Student: The site on this DUF4304 domain-containing protein from an unclassified Cupriavidus mixes glycine-rich loops with polar and basic side chains. How does a minibinder grip a surface with so little hydrophobic bulk?

Target sequence: MMDSKKPFSTSGAFGNAAKKAGFNGAGNTRFIEYSSYWVIINRQKSAYGKQFYVNVGILFKELLEYPLGVGNIGMVLKMKSSIEPHARWRIERSPGMPSDIVERINRSIEGEQMNELELALFETFSSLLAFLSQNHNRSTIRKLHSEGQLPAILLKEV

Starting binder: MSEEQKKIVEILKKSNASADKVFDVVAFLIWFGEKDEEFIKEILKIAIDEKEELLELFKEEYDDIGEDDEDFKRRIEWVIKLAKSL

Modelled complex:
Amino acid sequence: MMDSKKPFSTSGAFGNAAKKAGFNGAGNTRFIEYSSYWVIINRQKSAYGKQFYVNVGILFKELLEYPLGVGNIGMVLKMKSSIEPHARWRIERSPGMPSDIVERINRSIEGEQMNELELALFETFSSLLAFLSQNHNRSTIRKLHSEGQLPAILLKEV
Amino acid sequence: MSEEQKKIVEILKKSNASADKVFDVVAFLIWFGEKDEEFIKEILKIAIDEKEELLELFKEEYDDIGEDDEDFKRRIEWVIKLAKSL
């Protein structure tokens, strides 16, 4: 039960936590489809050390040029979310995110504590999804942004 | 290559995509079952100046996939072979 299946890996902890939270995909970018938008999380390595950031991206379905679900869904999501998602922010800035989550992640990385890192990431992703479950359309995201409750970068068509 | 595939390659070239970006795009493509070897090679070539970093990213993903997705591991191995051939 204190079994570690693999050497310490930040990308592995990210992927395992993302899968456990219900995200699909592979590599540094994972996604979930909701009824009105896609949620994307992206691991971005820090220029300094082994730390990383997690970016959140939203792709609103009503703003896409064509419906996703034909054979190129992964590519369309990847291109839109990696270059220019409709809304994006750093995951720790999500409303309701525990204030100590960045510190817990960084301590887990410094201590090479795989299980602690996975748990902190899983809590992070679960908190993001709890917030999004209450704020599921373009007008809600736009309102939170305009009121200063979501420090996101929005494309003009949002 | 299709016209849509050519557009994707052109977008990545114009953005001067890094090894991280190329890795993410290819990983997503093969996760969805992309098998077009010419298309994947054209994407990999964009970051071939960072070939060792690109190979390390795919090796890390291979090691991180875990115990229950042997099919995706095989797709990663296939891409590693393609990158080495360039």

Tutor: It must balance packing against polar bonds that compete with water. All structures and binding effects here are computed, not measured. Each variant is compared with the template, the best design so far.

Student: What about I8F, V25D, L29E and E60H? Binder Ile8 rests on target Met75, Val25 and Glu60 graze the target, and Leu29 has no steady partner.

Tutor: Predicted affinity decreases, and no reliable pose emerges. Putting charges in place of two hydrophobic residues may unsettle the binder's second helix.

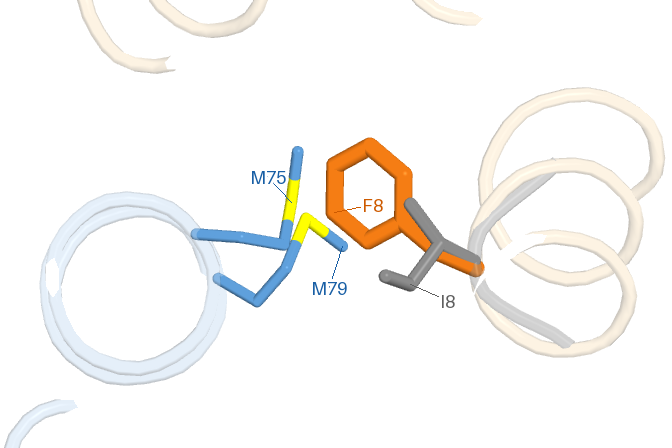
I8F, overlaid on the earlier pose near target Met75 and Met79, with the old side chain gray, the new one orange and target residues blue. These views use one predicted model apiece and draw its polar contacts as dashes; a bond that most other predictions lack is treated as absent in the text.

Student: And F28N with G66Q? Binder Phe28 lies against target Phe31, Gly74 and Lys78, while Gly66 makes no lasting contact.

Tutor: Predicted affinity increases greatly, making this the template. Asn28 hydrogen-bonds to the backbone of target Ala26, and Gln66 to target Asn16. Amides probably suit these exposed polar groups, though neither change is tested alone.

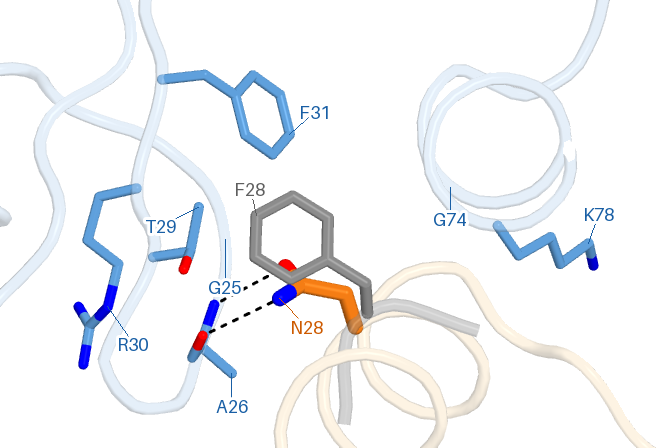
F28N, with target Ala26, Phe31, Gly74 and Lys78.

Student: What follows from F23L and R75K? Binder Phe23 covers target Gly27, and Arg75 has no regular partner.

Tutor: Predicted affinity decreases. Neither new residue holds a contact. Leucine may cover glycine's exposed backbone less well than a flat ring.

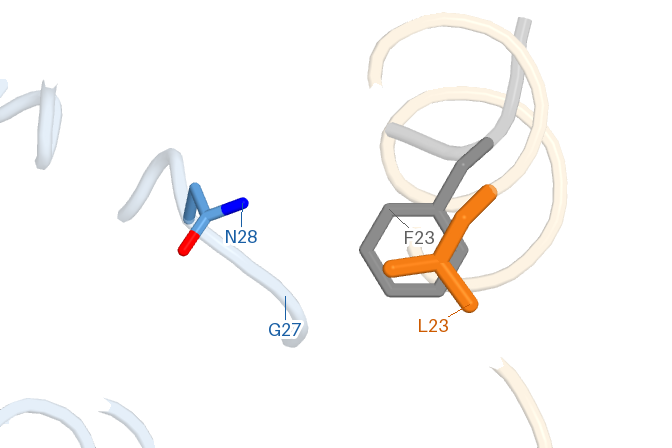
F23L, with target Gly27 and Asn28.

Student: Take D24E, N28Y, L29V and E34L. Binder Asp24 bonds to target Asn28 and Thr29, and binder Asn28 to target Ala26. Leu29 skims target Gly74, and Glu34 has no steady partner.

Tutor: There is a large decrease in predicted affinity, with no dependable pose. Enlarging both short polar residues may spoil their fit against the target's loop.

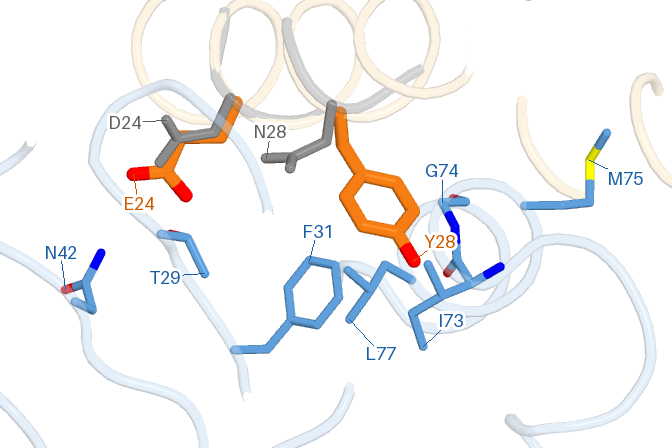
D24E and N28Y, overlaid on the earlier pose near target Thr29, Phe31 and Ile73.

Student: How about K21E, F32Q, L57E and D69E? Binder Phe32 contacts target Asn24, Phe31, Ile73 and Gly74. Binder Lys21, Leu57 and Asp69 brush target Ser81, Lys45 and Lys19, respectively.

Tutor: Predicted affinity increases, and all four carry forward. Glu57 forms a salt bridge with target Lys45, and Glu69 with target Lys19, while Glu21 and Gln32 touch only lightly. Acids long enough to reach the lysines plausibly explain the gain.

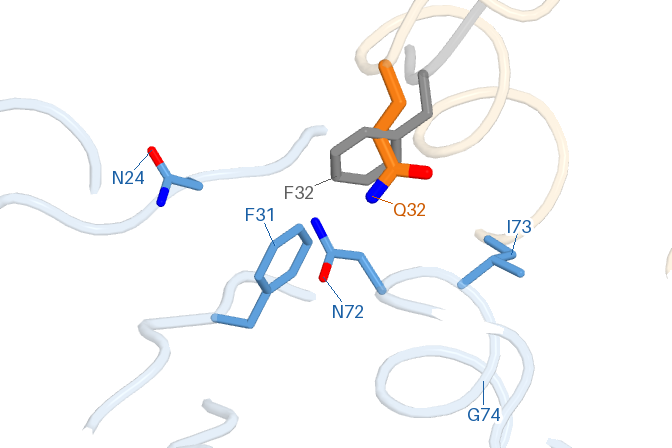
F32Q, with target Asn24, Phe31, Asn72 and Ile73.

Student: Consider E21F, N28V, E61R and E69L. Binder Glu21 grazes the target, Asn28 bonds to the backbone of target Ala26 and Thr29, Glu61 to that of target Gly27, and Glu69 pairs with target Lys19.

Tutor: Predicted affinity decreases sharply, and the pose becomes uncertain. Valine and leucine side chains cannot hydrogen-bond, and arginine near target Arg30 may be repelled.

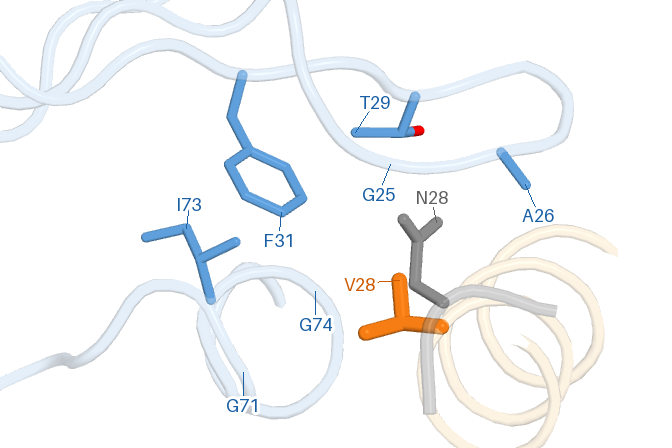
N28V, with target Gly25, Ala26 and Thr29.

Student: What do F23H and E60Y do? Binder Phe23 sits on target Gly27, and Glu60 just reaches target Ser11 and Lys45.

Tutor: They bring a steep decrease in predicted affinity. Both new rings touch only lightly, and binder Trp31 and Asp64 lose bonds to target Gly25 and Ser11. Histidine may be a poorer cover for the glycine, though new bonds elsewhere leave the size of the drop unclear.

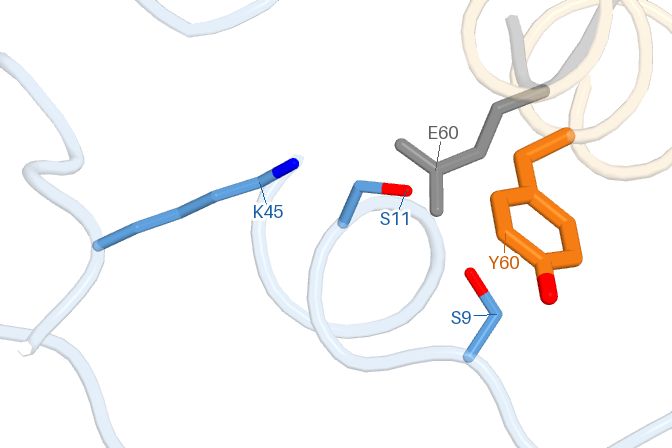
E60Y, with target Ser9, Ser11 and Lys45.

Student: And I65L with F72M? Binder Ile65 has no stable contact, and Phe72 leans on target Ala26.

Tutor: Predicted affinity increases, so both join the template. The new residues only skim the target, but binder Trp31 regains packing on target Phe31. The benefit may be indirect, since the contacts explain little.

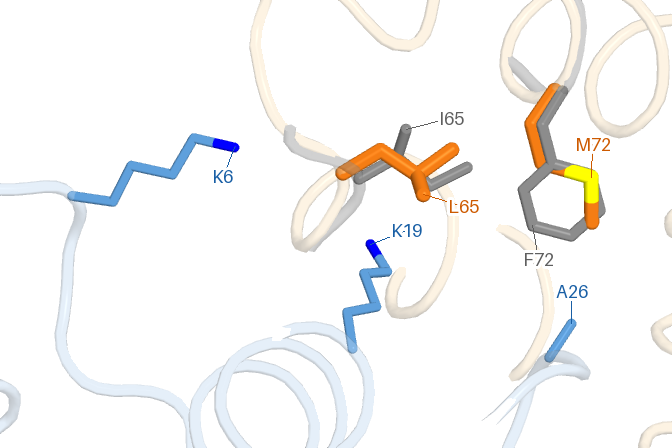
F72M and I65L, with target Lys6, Lys19 and Ala26.

Student: What of S15L, N28W, W31V and D64Y? Binder Ser15 grazes target Ser82, Asn28 holds the loop backbone, Trp31 spans target Asn24 to Ala26 and Phe31, and Asp64 bonds to target Ser9, Ser11 and Gly12.

Tutor: Predicted affinity decreases heavily. The pose shifts: Leu15, Trp28 and Tyr64 find new contacts, but Val31 hardly reaches target Ala26, and binder Glu61 and Gln66 lose their hydrogen bonds. The added bulk seems to displace a well-matched polar network.

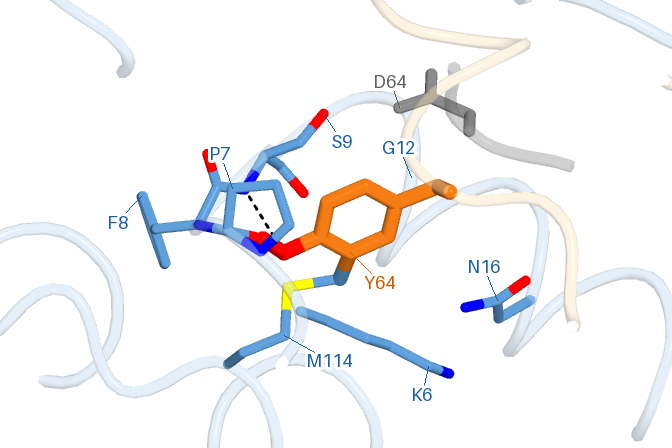
D64Y, with target Lys6, Ser9, Gly12 and Met114.

Student: Suppose the changes are D20E, A27M, E61Y and D64H. Binder Asp20 and Ala27 touch lightly, Glu61 pairs with target Arg30, and Asp64 holds the serines.

Tutor: Predicted affinity decreases. Glu20 and Met27 gain packing, and Tyr61 hydrogen-bonds to target Gly27 and Arg30, but the salt bridge is gone. His64 lacks the serine bonds. The extra packing apparently cannot replace the two carboxylates.

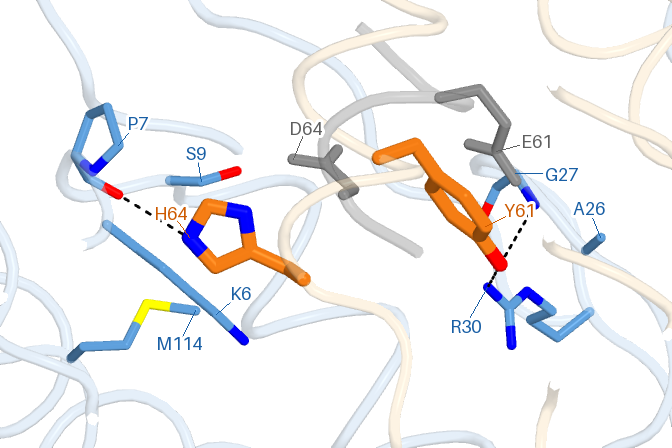
D64H and E61Y, with target Ser9, Gly27 and Arg30.

Student: How do L29F and E61W fare? Binder Leu29 has no steady partner, while Glu61 engages target Gly27 and Arg30.

Tutor: The result is a decrease in predicted affinity. Phe29 meets target Asn72 and Met75, and Trp61 meets target Ala26, but Glu61's polar links vanish, as does binder Gln66's bond. Those losses probably outweigh the packing.

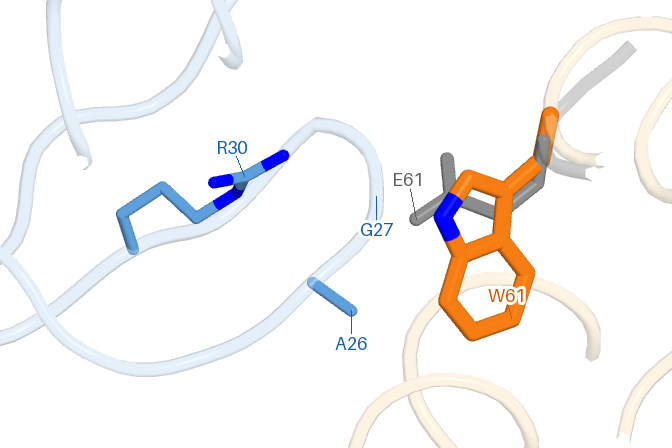
E61W, with target Ala26, Gly27 and Arg30.

Student: And D64S with E69L? Binder Asp64 bonds to target Ser9, Ser11 and Gly12, and Glu69 pairs with target Lys19.

Tutor: Predicted affinity decreases markedly, leaving no trustworthy pose. Removing both acids likely releases this end of the interface.

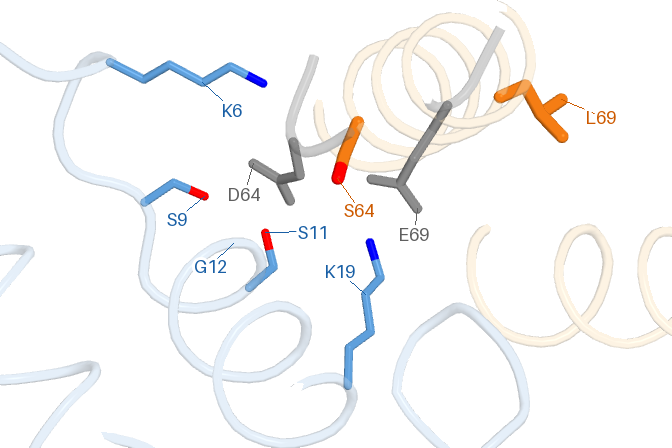
D64S and E69L, overlaid on the earlier pose near target Ser9, Ser11, Gly12 and Lys19.

Student: What happens with I11M, E21M, D24E and L65E? Binder Ile11 and Glu21 lack steady contacts, Asp24 bonds to target Asn28 and Thr29, and Leu65 brushes target Lys6 and Lys19.

Tutor: Predicted affinity decreases. Yet Met21 gains packing, Glu65 pairs with target Lys19, and Glu24 keeps Asp24's partners. Meanwhile, binder Asn28 loses its bond to target Thr29, and Trp31 leaves target Phe31. The longer acid at 24 may push these neighbors out of register.

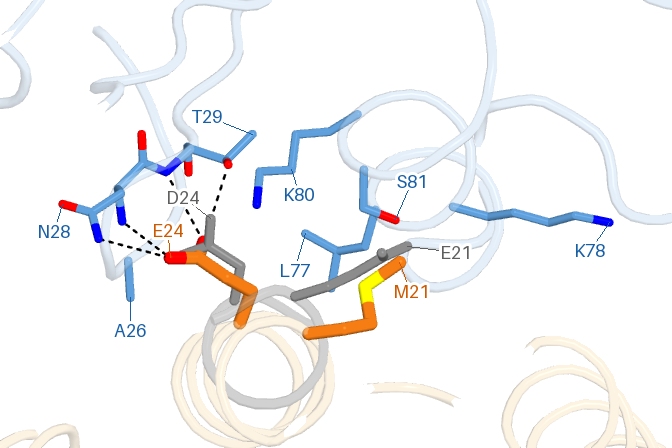
D24E and E21M, with target Asn28, Thr29, Leu77 and Ser81.

Student: Take K7F and D63F. Binder Lys7 has no lasting partner, and Asp63 grazes target Lys6.

Tutor: Predicted affinity is about unchanged, and the template stays. Phe7 rests on target Pro67 and Leu68, while Phe63 remains marginal. Packing at the rim seems to add little.

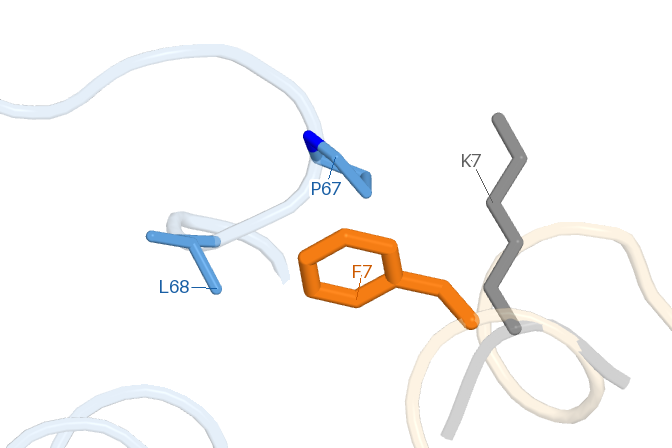
K7F, with target Pro67 and Leu68.

Student: What about L65G and E69D? Binder Leu65 skims target Lys6 and Lys19, and Glu69 pairs with that Lys19.

Tutor: Here predicted affinity decreases. Neither replacement keeps a contact, and binder Asp64 loses its bonds to target Ser11 and Gly12. Aspartate looks too short for the lysine, as it did earlier, and glycine may loosen the binder's loop.

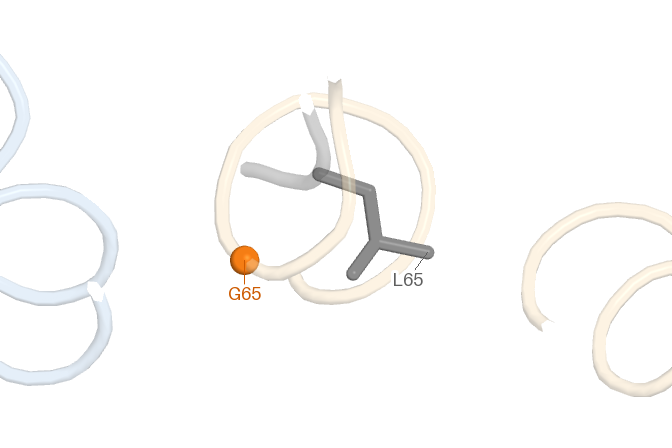
L65G, with the old binder overlaid on the new pose and no target residue near enough to draw.

Student: And E21Y, N28Q, L29E and Q66I? Binder Glu21 and Leu29 have no steady partners, Asn28 bonds to target Ala26 and Thr29, and Gln66 to target Asn16.

Tutor: A large decrease in predicted affinity follows. Gln28 keeps both backbone bonds and Tyr21 adds others, but Ile66 loses target Asn16, and binder Trp31 loses its bond to target Gly25. Glu29 hardly touches the target and may disturb its own helix. No single cause is isolated.

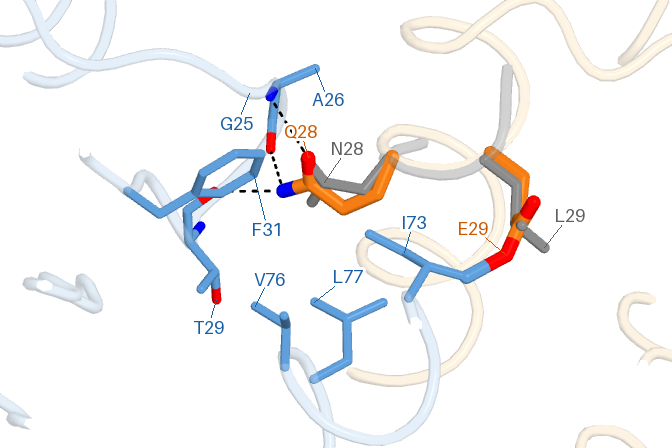
N28Q and L29E, with target Ala26, Thr29 and Ile73.

Student: Which design comes out best overall?

Tutor: The template carrying K21E, F28N, F32Q, L57E, I65L, G66Q, D69E and F72M. Its modelled interface is confident, and its predicted affinity is far above the start's.

Final binder: MSEEQKKIVEILKKSNASADEVFDVVANLIWQGEKDEEFIKEILKIAIDEKEELLEEFKEEYDDLQEDEEDMKRRIEWVIKLAKSL

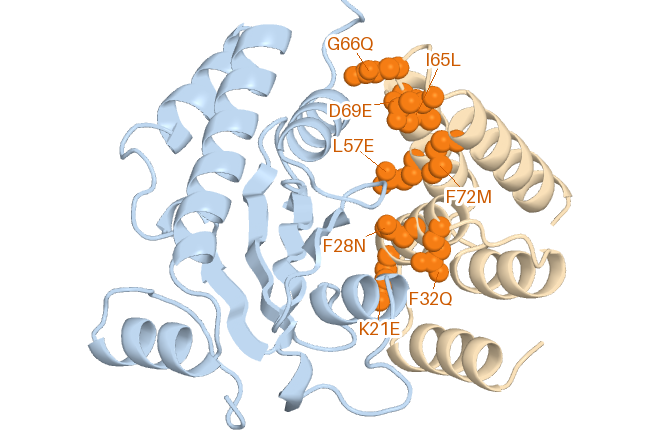
The final complex, with the target pale blue, the binder pale orange and side chains that differ from the start as orange spheres.

Student: So what does this target want from a binder?

Tutor: The predictions favor a close fit to the target's loop and strand from Asn24 to Phe31. On the binder, that means aromatic cover from Phe23 and Trp31, with short hydrogen-bonding side chains at Asp24 and Asn28.

They also favor binder glutamates at 57, 61 and 69, facing target Lys45, Arg30 and Lys19. Binder Asp64 holds target Ser9, Ser11 and Gly12, and Gln66 reaches target Asn16.

They disfavor trading these polar residues for hydrophobic bulk, lengthening Asp24 or Asn28, shortening Glu69, or replacing Phe23. Because the changes come in groups, each preference is an inference, but added contacts repeatedly fail to raise predicted affinity when this network is disturbed.